How does a small protein grip a surface that mixes aromatic rings, positive charges and polar amides? Rings offer places to pack, but charged and polar groups give up water on binding and need partners in return. The target posing this problem is a PD-(D/E)XK endonuclease-like domain-containing protein from Chloroflexota, and the binder is a 63-residue minibinder.

Target sequence: MRIMTQAVPRSNSYIWVTWLSKLLVGDVSCEWAAWFKAHNKQYAKMPSSFDAVGWQMNHTELLNKVWGDLDDQGMEVLTENQSSFNIRGSSGTMLGGRPDIVALFENETGGTVYDVKTGQPRASDQAQVMIYMYALPHWNRFRGMQFDGKVVYNDHEVAIPHSAIDGTFKKRLFALIGRISSQDPGRKVPSGSECRFCDLTSADCPERVDEEPSDQDEMEVSDF

Starting binder sequence: MYKISVDLTYEEAEDVVMDVYDDLPDPDAIPVGMLNIPGGVRLTIKTRDKKAKDIVLKVLREL

Computed backbone of the complex, before any changes:
């Protein structure tokens, strides 16, 4: 464990899309880490033994295949270098995200957001893409556009129509963002199954549980 | 024109982006490019603003 550092408050709350997707569908119960990271920087982090290089290579391989197929179709394709966004909400909270691919329709009224997943399919995968589909029209580059989405797995894909971004989804998303951005601390739900994937140390989460969880619960970091 | 390019893990790139935008007077002031590479992300920043360049370099040194 590194020597502990004292976390520094952010000037404005900042939320990354991948922190929201699992919370939104109920795959993760603990809101403390998302809240803490939204409000603080320079905090101590748990060491990781995850094979990020192997995962990243598999992710990039599948992403390049999708990009190649779209390019062969003559689509205007924005790579991850061109599709990353940071949007300031009316409350001053920042929402940041990094879609894998944005393919624009020729008439530029909208496009399709693609996210590539190399792990086991999860409901949060679709939620992540839905958050992008909602957020991208609020970014100046895509203002006024309408997006559908696709989650791409090794052997199939899941299409998400724009109509999935309905009032129920928006209400749930706004409520979650409201909780994470508020001055009220996020709800702590310590457990071996969730804490083993949390990067906060006991310095910033004294209730952290470090017991080995059961083999039934698999939560991966593939949402990067 | 100042140009900064650095290869980072995904986690490092997210931290850098968040920390840079926390210190900027205008969070829309600097486009940030993030390109997938083996093992992580190539982060690229171009700006004519020396103050913005200094913020980026400070954040990178503190990784």
């Amino acid at each position: 464990m590194r020597i502990m550092t004292q976390a520094v408050p952010r000037s404005n709350s900042y939320i990354w899309v991948t922190w929201l997707s699992k919370l939104l569908v109920g795959d993760v119960s603990c809101e403390w880490a998302a809240w803490f990271k939204a409000h603080n920087k320079q905090y101590a982090k748990m060491p990781s033994s995850f094979d990020a290089v192997g995962w990243q290579m598999n992710h990039t391989e599948l992403l390049n295949k999708v990009w190649g197929d779209l390019d062969d179709q003559g689509m205007e394709v924005l790579t991850e270098n061109q599709s990353s966004f940071n949007i300031r909400g009316s409350s001053g909270t920042m929402l940041g995200g990094r879609p894998d691919i944005v393919a624009l329709f020729e008439n530029e009224t909208g496009g399709t957001v693609y996210d590539v997943k190399t792990g086991q399919p999860r409901a949060s995968d679709q939620a992540q893409v839905m958050i992008y589909m909602y957020a991208l029209p609020h970014w100046n580059r895509f203002r006024g556009m309408q997006f559908d989405g696709k989650v791409v797995y090794n052997d199939h894909e899941v299409a998400i129509p724009h109509s999935a971004i309905d009032g129920t989804f928006k209400k749930r998303l706004f409520a979650l963002i409201g909780r994470i951005s508020s001055q009220d601390p996020g709800r702590k739900v310590p457990s071996g199954s969730e804490c083993r994937f949390c990067d906060l140390t006991s310095a910033d989460c004294p209730e952290r549980v470090d017991e080995e969880p059961s083999d039934q619960d698999e939560m991966e970091v593939s949402d990067f | 024109m100042y140009k900064i390019s650095v290869d980072l893990t995904y986690e490092e790139a997210e931290d850098v982006v968040m920390d840079v935008y926390d210190d900027l007077p205008d969070p829309d002031a600097i486009p940030v490019g993030m390109l997938n590479i083996p093992g992580g992300v190539r982060l690229t920043i171009k700006t004519r603003d020396k103050k913005a360049k200094d913020i980026v370099l400070k954040v990178l040194r503190e990784l």

All structures and outcomes here are model predictions, untested by experiment. Each mutant is made from, and compared with, the incumbent, meaning the best design so far. Substitutions are always in the binder, and the target's residues are identified as such.

## Mutant 1: positions 10, 34 and 36

Problem: I'm curious: do Y10->E, M34->I and N36->P leave the target bound more firmly in the prediction?

Solution: No, less firmly, and the starting design stays. In that design, Y10 in the first helix packs against target W55, Q56 and F224. On the second strand, M34's backbone hydrogen-bonds to target N81 and R98, and N36 to target E80 and R98. The mutant has no reliable pose. Proline lacks a backbone NH and may disrupt the strand, though any of the substitutions could be responsible.

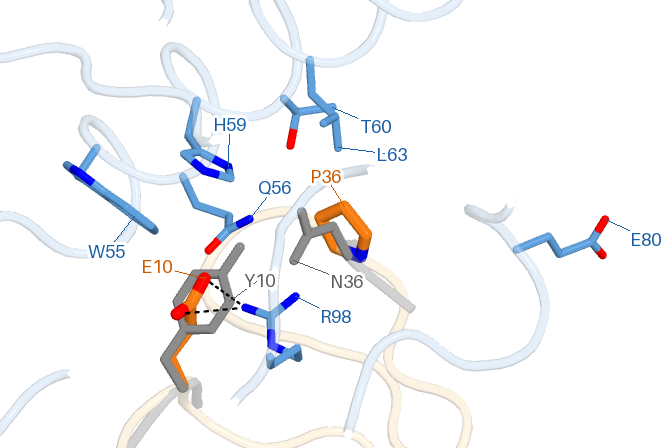
Y10->E and N36->P with target W55, Q56, E80 and R98; in close-ups, old side chains are gray, new ones orange and target residues blue. These views use one predicted model apiece and draw its polar contacts as dashes; the text follows the consensus of the predictions, so the two can differ.

## Mutant 2: positions 10, 27 and 34

Problem: With Y10->E, P27->V and M34->F, would you expect a stronger or weaker binder?

Solution: Stronger, by prediction, so this becomes the incumbent. E10 trades tyrosine's packing for a salt bridge to target R98. In the loop, V27 keeps proline's contact with target R88 but not M94. F34 gives up methionine's backbone hydrogen bonds and packs against target W16, S84 and R98. Elsewhere, binder M18 gains contact with target W16, while binder E14 and N36 lose hydrogen bonds. An acid and a ring both plausibly suit arginine, but neither earns separate credit. Y10->E, shared with the previous mutant, is evidently tolerable in this company.

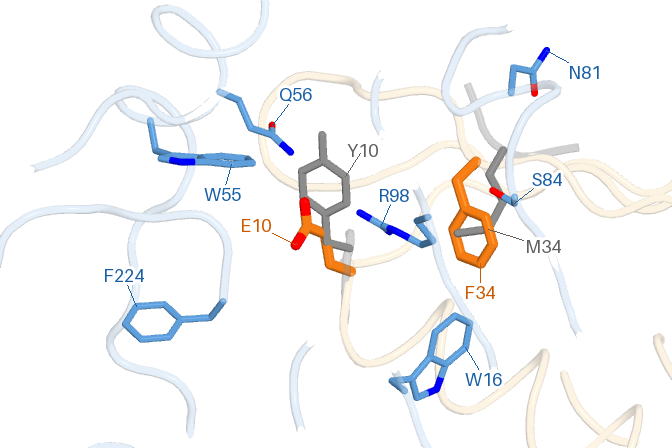
M34->F and Y10->E with target W16, W55, S84 and R98.

## Mutant 3: positions 19, 23 and 33

Problem: Are D19->R, D23->S and G33->P predicted to weaken or strengthen binding?

Solution: They weaken it greatly, leaving no trustworthy pose. In the incumbent's first helix, D19 forms a salt bridge with target R10, and D23 with target K41. Reversing one charge and removing the other probably spoils this match. Proline could also strain the strand where G33 grazes target N81.

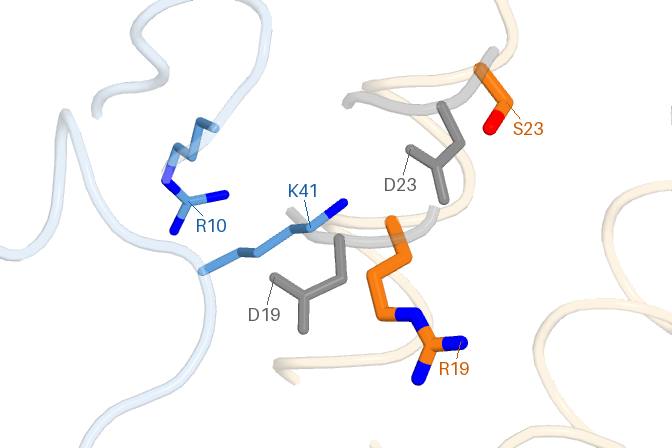
D19->R and D23->S with target R10 and K41.

## Mutant 4: positions 14, 28 and 62

Problem: Do E14->F, D28->E and E62->R give a firmer predicted hold than the incumbent's?

Solution: No, a far looser one, with no dependable pose. D28 and E62 only brush target N86 and Q42, respectively, whereas E14 lies against target W16. That makes E14->F the leading suspect: a rigid ring may not fit where a flexible acid does.

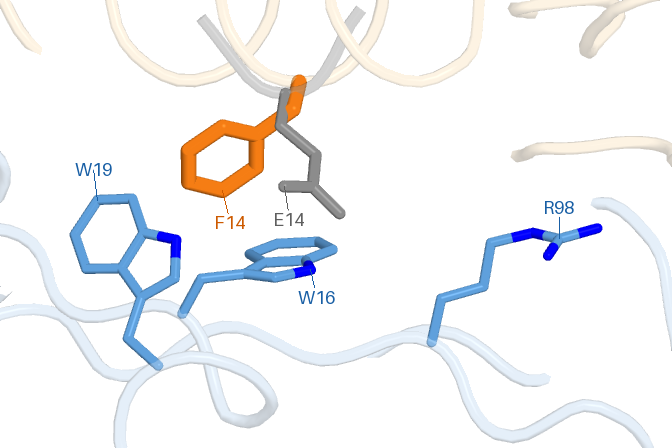
E14->F with target W16, W19 and R98.

## Mutant 5: position 32

Problem: If V32->G is made, would you call the modelled binder stronger or weaker?

Solution: Weaker. V32, on the second strand, lightly touches target N81 and S84, and glycine keeps only the touch on N81. So small a change in contacts explains little. Valine favors strand geometry, so its value may be structural.

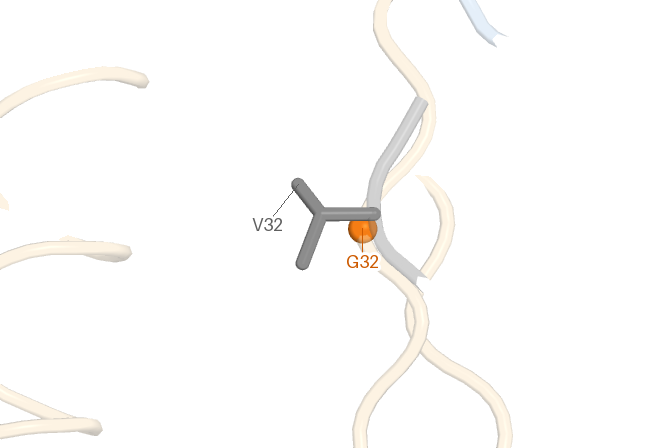
V32->G on the binder's second strand.

## Mutant 6: position 24

Problem: Does L24->M weaken or strengthen computed binding?

Solution: Neither; it holds about steady, and L24 stays. Both side chains merely skim target R88 from the loop, so exchanging similarly sized hydrophobic groups probably changes little.

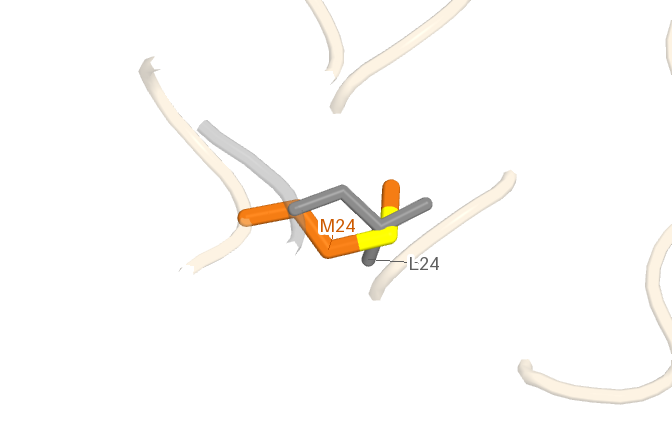
L24->M in the binder's loop.

## Mutant 7: positions 11, 28 and 61

Problem: What is your view of E11->D, D28->N and R61->K: is the target predicted to be held more firmly?

Solution: Yes, more firmly, and all three carry forward. D11, like the glutamate before it, sits near the like charge of target D199. N28 loses aspartate's faint touch on target N86, and position 61 in the second helix has no lasting target contact either way. The contacts do not explain the gain.

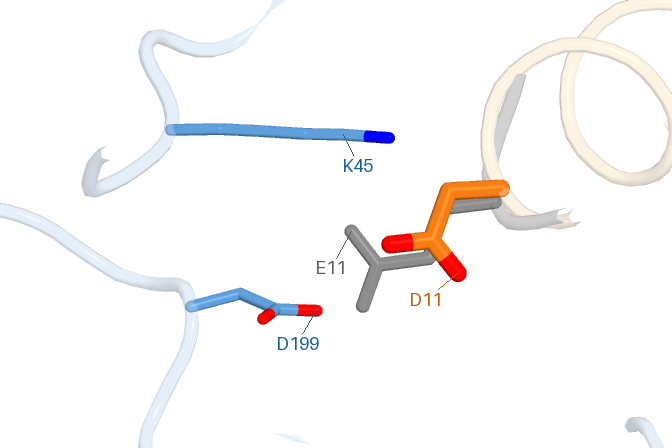
E11->D with target K45 and D199.

## Mutant 8: positions 14, 19 and 34

Problem: Would E14->K, D19->G and F34->M make a stronger or weaker binder in the model?

Solution: Much weaker, with no convincing pose. By now E14 forms a salt bridge with target R98, which lysine would be expected to repel. Glycine removes D19's bridge to target R10, and methionine removes the ring lying against target W16, S84 and R98. Methionine serves here in the starting design, so the lost acids seem likelier causes.

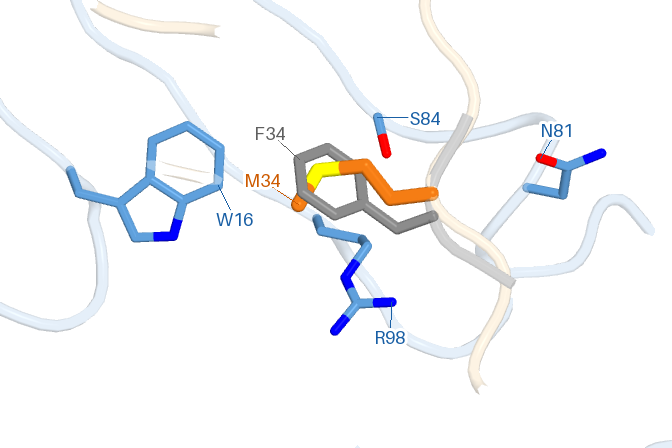
F34->M with target W16, N81, S84 and R98.

## Mutant 9: positions 10, 19 and 35

Problem: Do E10->R, D19->N and L35->M weaken or strengthen predicted binding?

Solution: They weaken it sharply, and the pose becomes uncertain. Arginine puts a positive charge where E10 pairs with target R98. Asparagine keeps roughly D19's shape but lacks the charge that attracts target R10. These changes probably outweigh replacing L35, which rests against target E80.

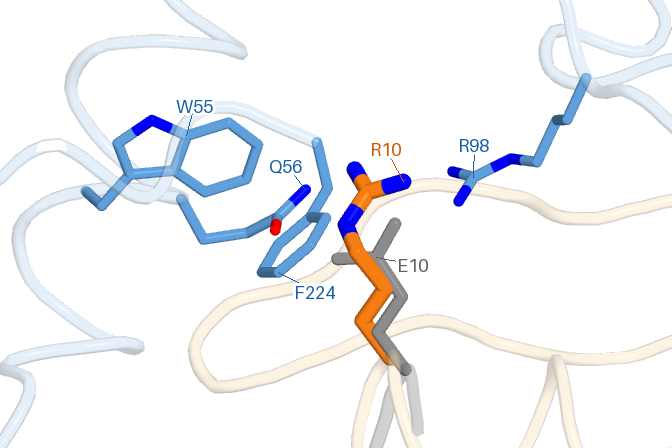
E10->R with target W55, Q56, R98 and F224.

## Mutant 10: position 17

Problem: I wonder whether V17->P tightens the modelled grip on the target. Does it?

Solution: No, it loosens it greatly, and no reliable pose emerges. V17 packs against target W16 from within the first helix. Proline cannot donate the helical backbone hydrogen bond, so it likely distorts the segment that also presents binder E14, M18 and D19.

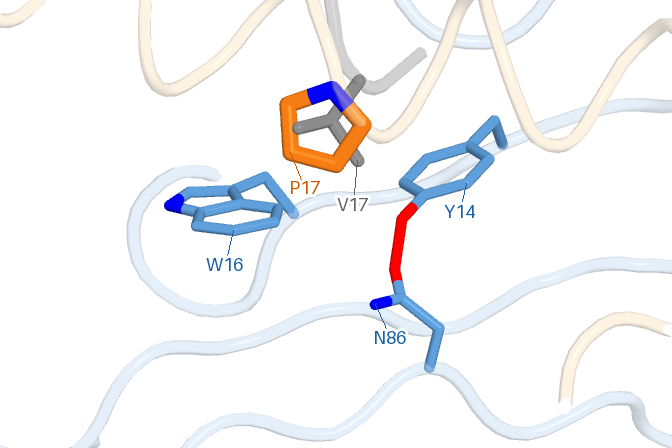
V17->P with target Y14, W16 and N86.

## Mutant 11: position 39

Problem: If G39->N is made, do you expect a stronger or weaker binder?

Solution: Neither; the prediction is comparable to before, and G39 stays. Glycine's backbone hydrogen-bonds to target Q56, while asparagine packs against target V53 instead. This loop seems able to trade one modest contact for another.

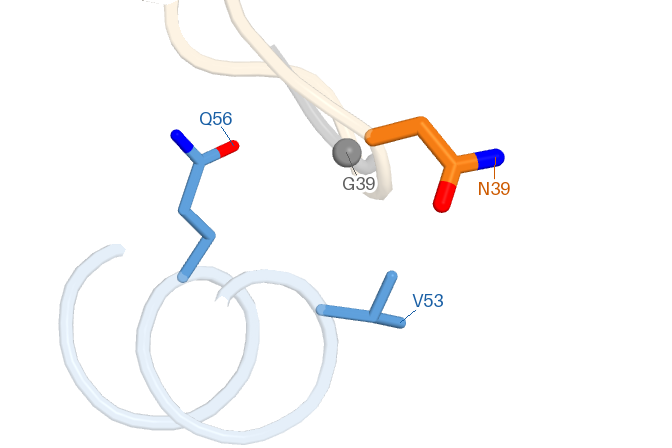
G39->N with target V53 and Q56.

## Mutant 12: position 31

Problem: Does P31->E weaken or strengthen binding in the computation?

Solution: It strengthens it, giving a new incumbent, although neither residue steadily touches the target. Nearby, binder V27 gains packing against target R88 and M94, and binder N28 a hydrogen bond to target N140. Binder D11 is no longer close to target D199, while binder D23 loses its bridge to target K41. Removing proline from the strand may let the neighboring loop settle better.

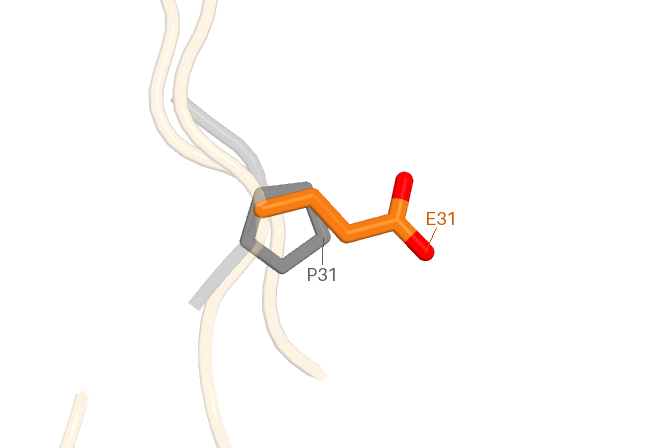
P31->E on the binder's second strand.

## Mutant 13: positions 14, 27 and 34

Problem: What do you make of E14->F, V27->Y and F34->V: is the predicted hold firmer?

Solution: No, far less firm, with no credible pose. E14's bridge to target R98 becomes impossible, and tyrosine may crowd V27's place against target R88 and M94. Valine offers much less surface than F34, which packs against target W16, S84 and R98 while its backbone bonds to target N81. The effects cannot be separated.

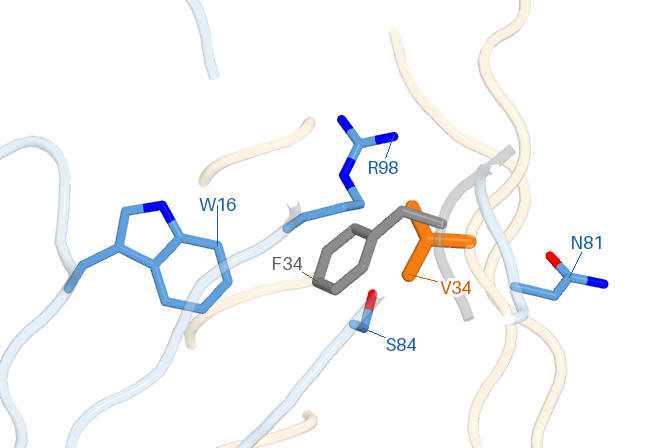
F34->V with target W16, N81, S84 and R98.

## Mutant 14: position 35

Problem: With L35->G, would you call the predicted binder stronger or weaker?

Solution: Stronger, and glycine is kept. Leucine packs against target E80, whereas glycine only grazes target N81. Binder V32 also loses a backbone hydrogen bond to target S84, and binder F34 its contact with target W16. These losses do not explain an improvement, but F34's backbone now bonds to target E80 as well as N81. Perhaps removing a greasy side chain beside an acid lets the strand sit better.

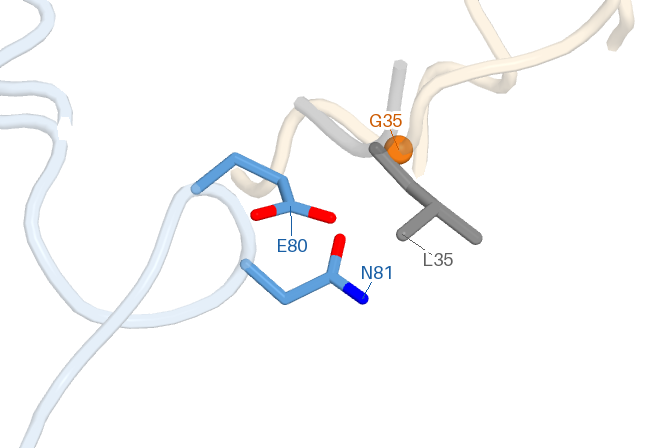
L35->G with target E80 and N81.

## Mutant 15: positions 15, 18 and 34

Problem: Are D15->Y, M18->V and F34->Q expected to weaken or strengthen binding?

Solution: They weaken predicted binding severely, and the model cannot place the mutant with confidence. Tyrosine cannot replace D15's salt bridge to target K45. Valine is probably too short to match M18's reach across target R10, Y14, W16 and W19, and glutamine removes the ring against target S84 and R98. Each loss could contribute.

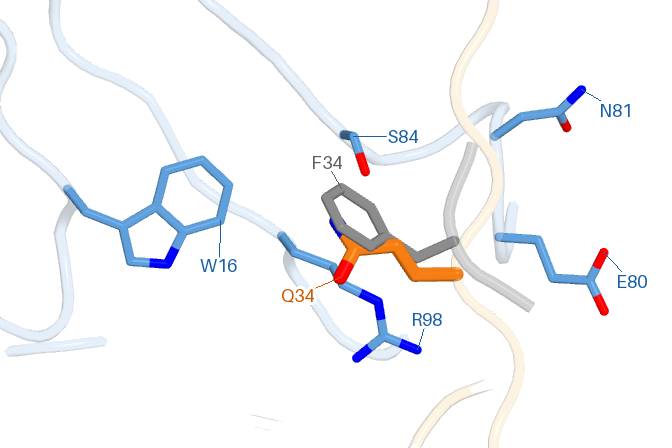
F34->Q with target W16, E80, N81, S84 and R98.

## Mutant 16: positions 11, 14 and 37

Problem: I'd welcome your guess: do D11->Q, E14->Y and I37->G bind the target more firmly in the model?

Solution: No, much less firmly, with no settled pose. D11 only brushes target K45, but E14 lies against target W16 and pairs with target R98, so losing that acid is again suspect. Glycine may also loosen the strand where I37's backbone hydrogen-bonds to target Q56.

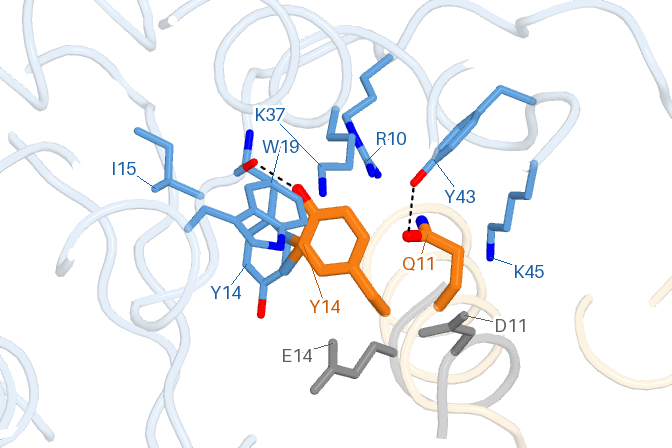
E14->Y and D11->Q with target R10, Y14, W19 and K45.

## Mutant 17: positions 10, 19 and 22

Problem: If E10->D, D19->S and D22->K are made, is the predicted binder stronger or weaker?

Solution: Far weaker, with no trustworthy pose. The shorter D10 may not reach target R98, and serine gives up D19's bridge to target R10. D22 pairs with target K41 and hydrogen-bonds to the backbone of target S11 and N12. Lysine there would probably forfeit those bonds and meet repulsion.

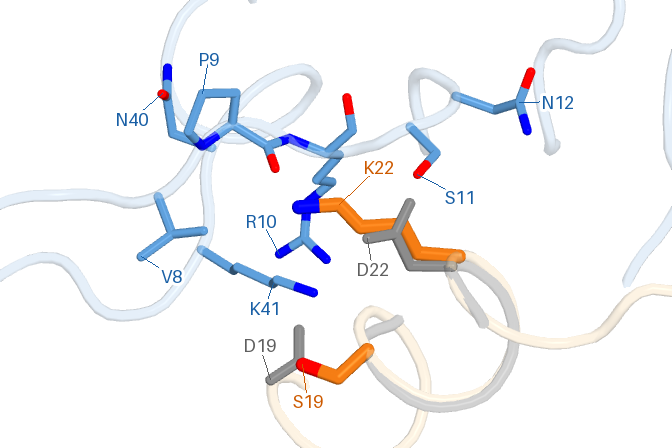
D22->K and D19->S, overlaid on the earlier design's pose, with target R10, S11, N12 and K41.

## What this target wants

The best design is mutant 14, carrying Y10->E, E11->D, P27->V, D28->N, P31->E, M34->F, L35->G and R61->K. Its predicted binding is far better than the starting design's, and its interface is modelled with confidence.

Final binder sequence: MYKISVDLTEDEAEDVVMDVYDDLPDVNAIEVGFGNIPGGVRLTIKTRDKKAKDIVLKVLKEL

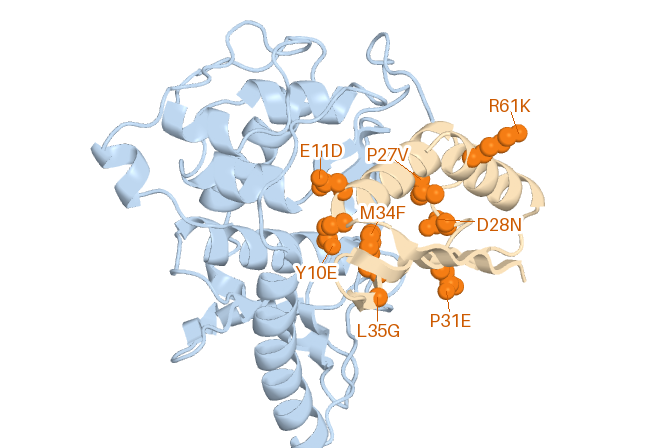
The whole final complex, with the target pale blue, the binder pale orange and side chains that differ from the start as orange spheres.

The predictions favor an acidic first helix: E10 and E14 for target R98, D15 for target K45, D19 for target R10, and D22 for target K41 and the nearby backbone. Among these acids, hydrophobic V17, M18 and Y21 together cover the target's aromatic patch of Y14, W16 and W19. In the binder's loop, compact V27 meets target R88 and M94, and polar N28 meets target N140.

Along the second strand, the predictions favor aromatic F34 against target S84 and R98, with its backbone bonded to target E80 and N81. The backbones of binder I37, G39 and G40 engage target Q56. Single substitutions support glutamate over proline at 31, valine over glycine at 32, and glycine over leucine at 35, while positions 24 and 39 allow some variation.

The clearest thing to avoid is proline at position 17 in the helix. The predictions also disfavor neutralizing or reversing the helix's salt-bridging acids, especially E14 and D19, and replacing F34 with a smaller or polar side chain, though that evidence comes entirely from combined substitutions.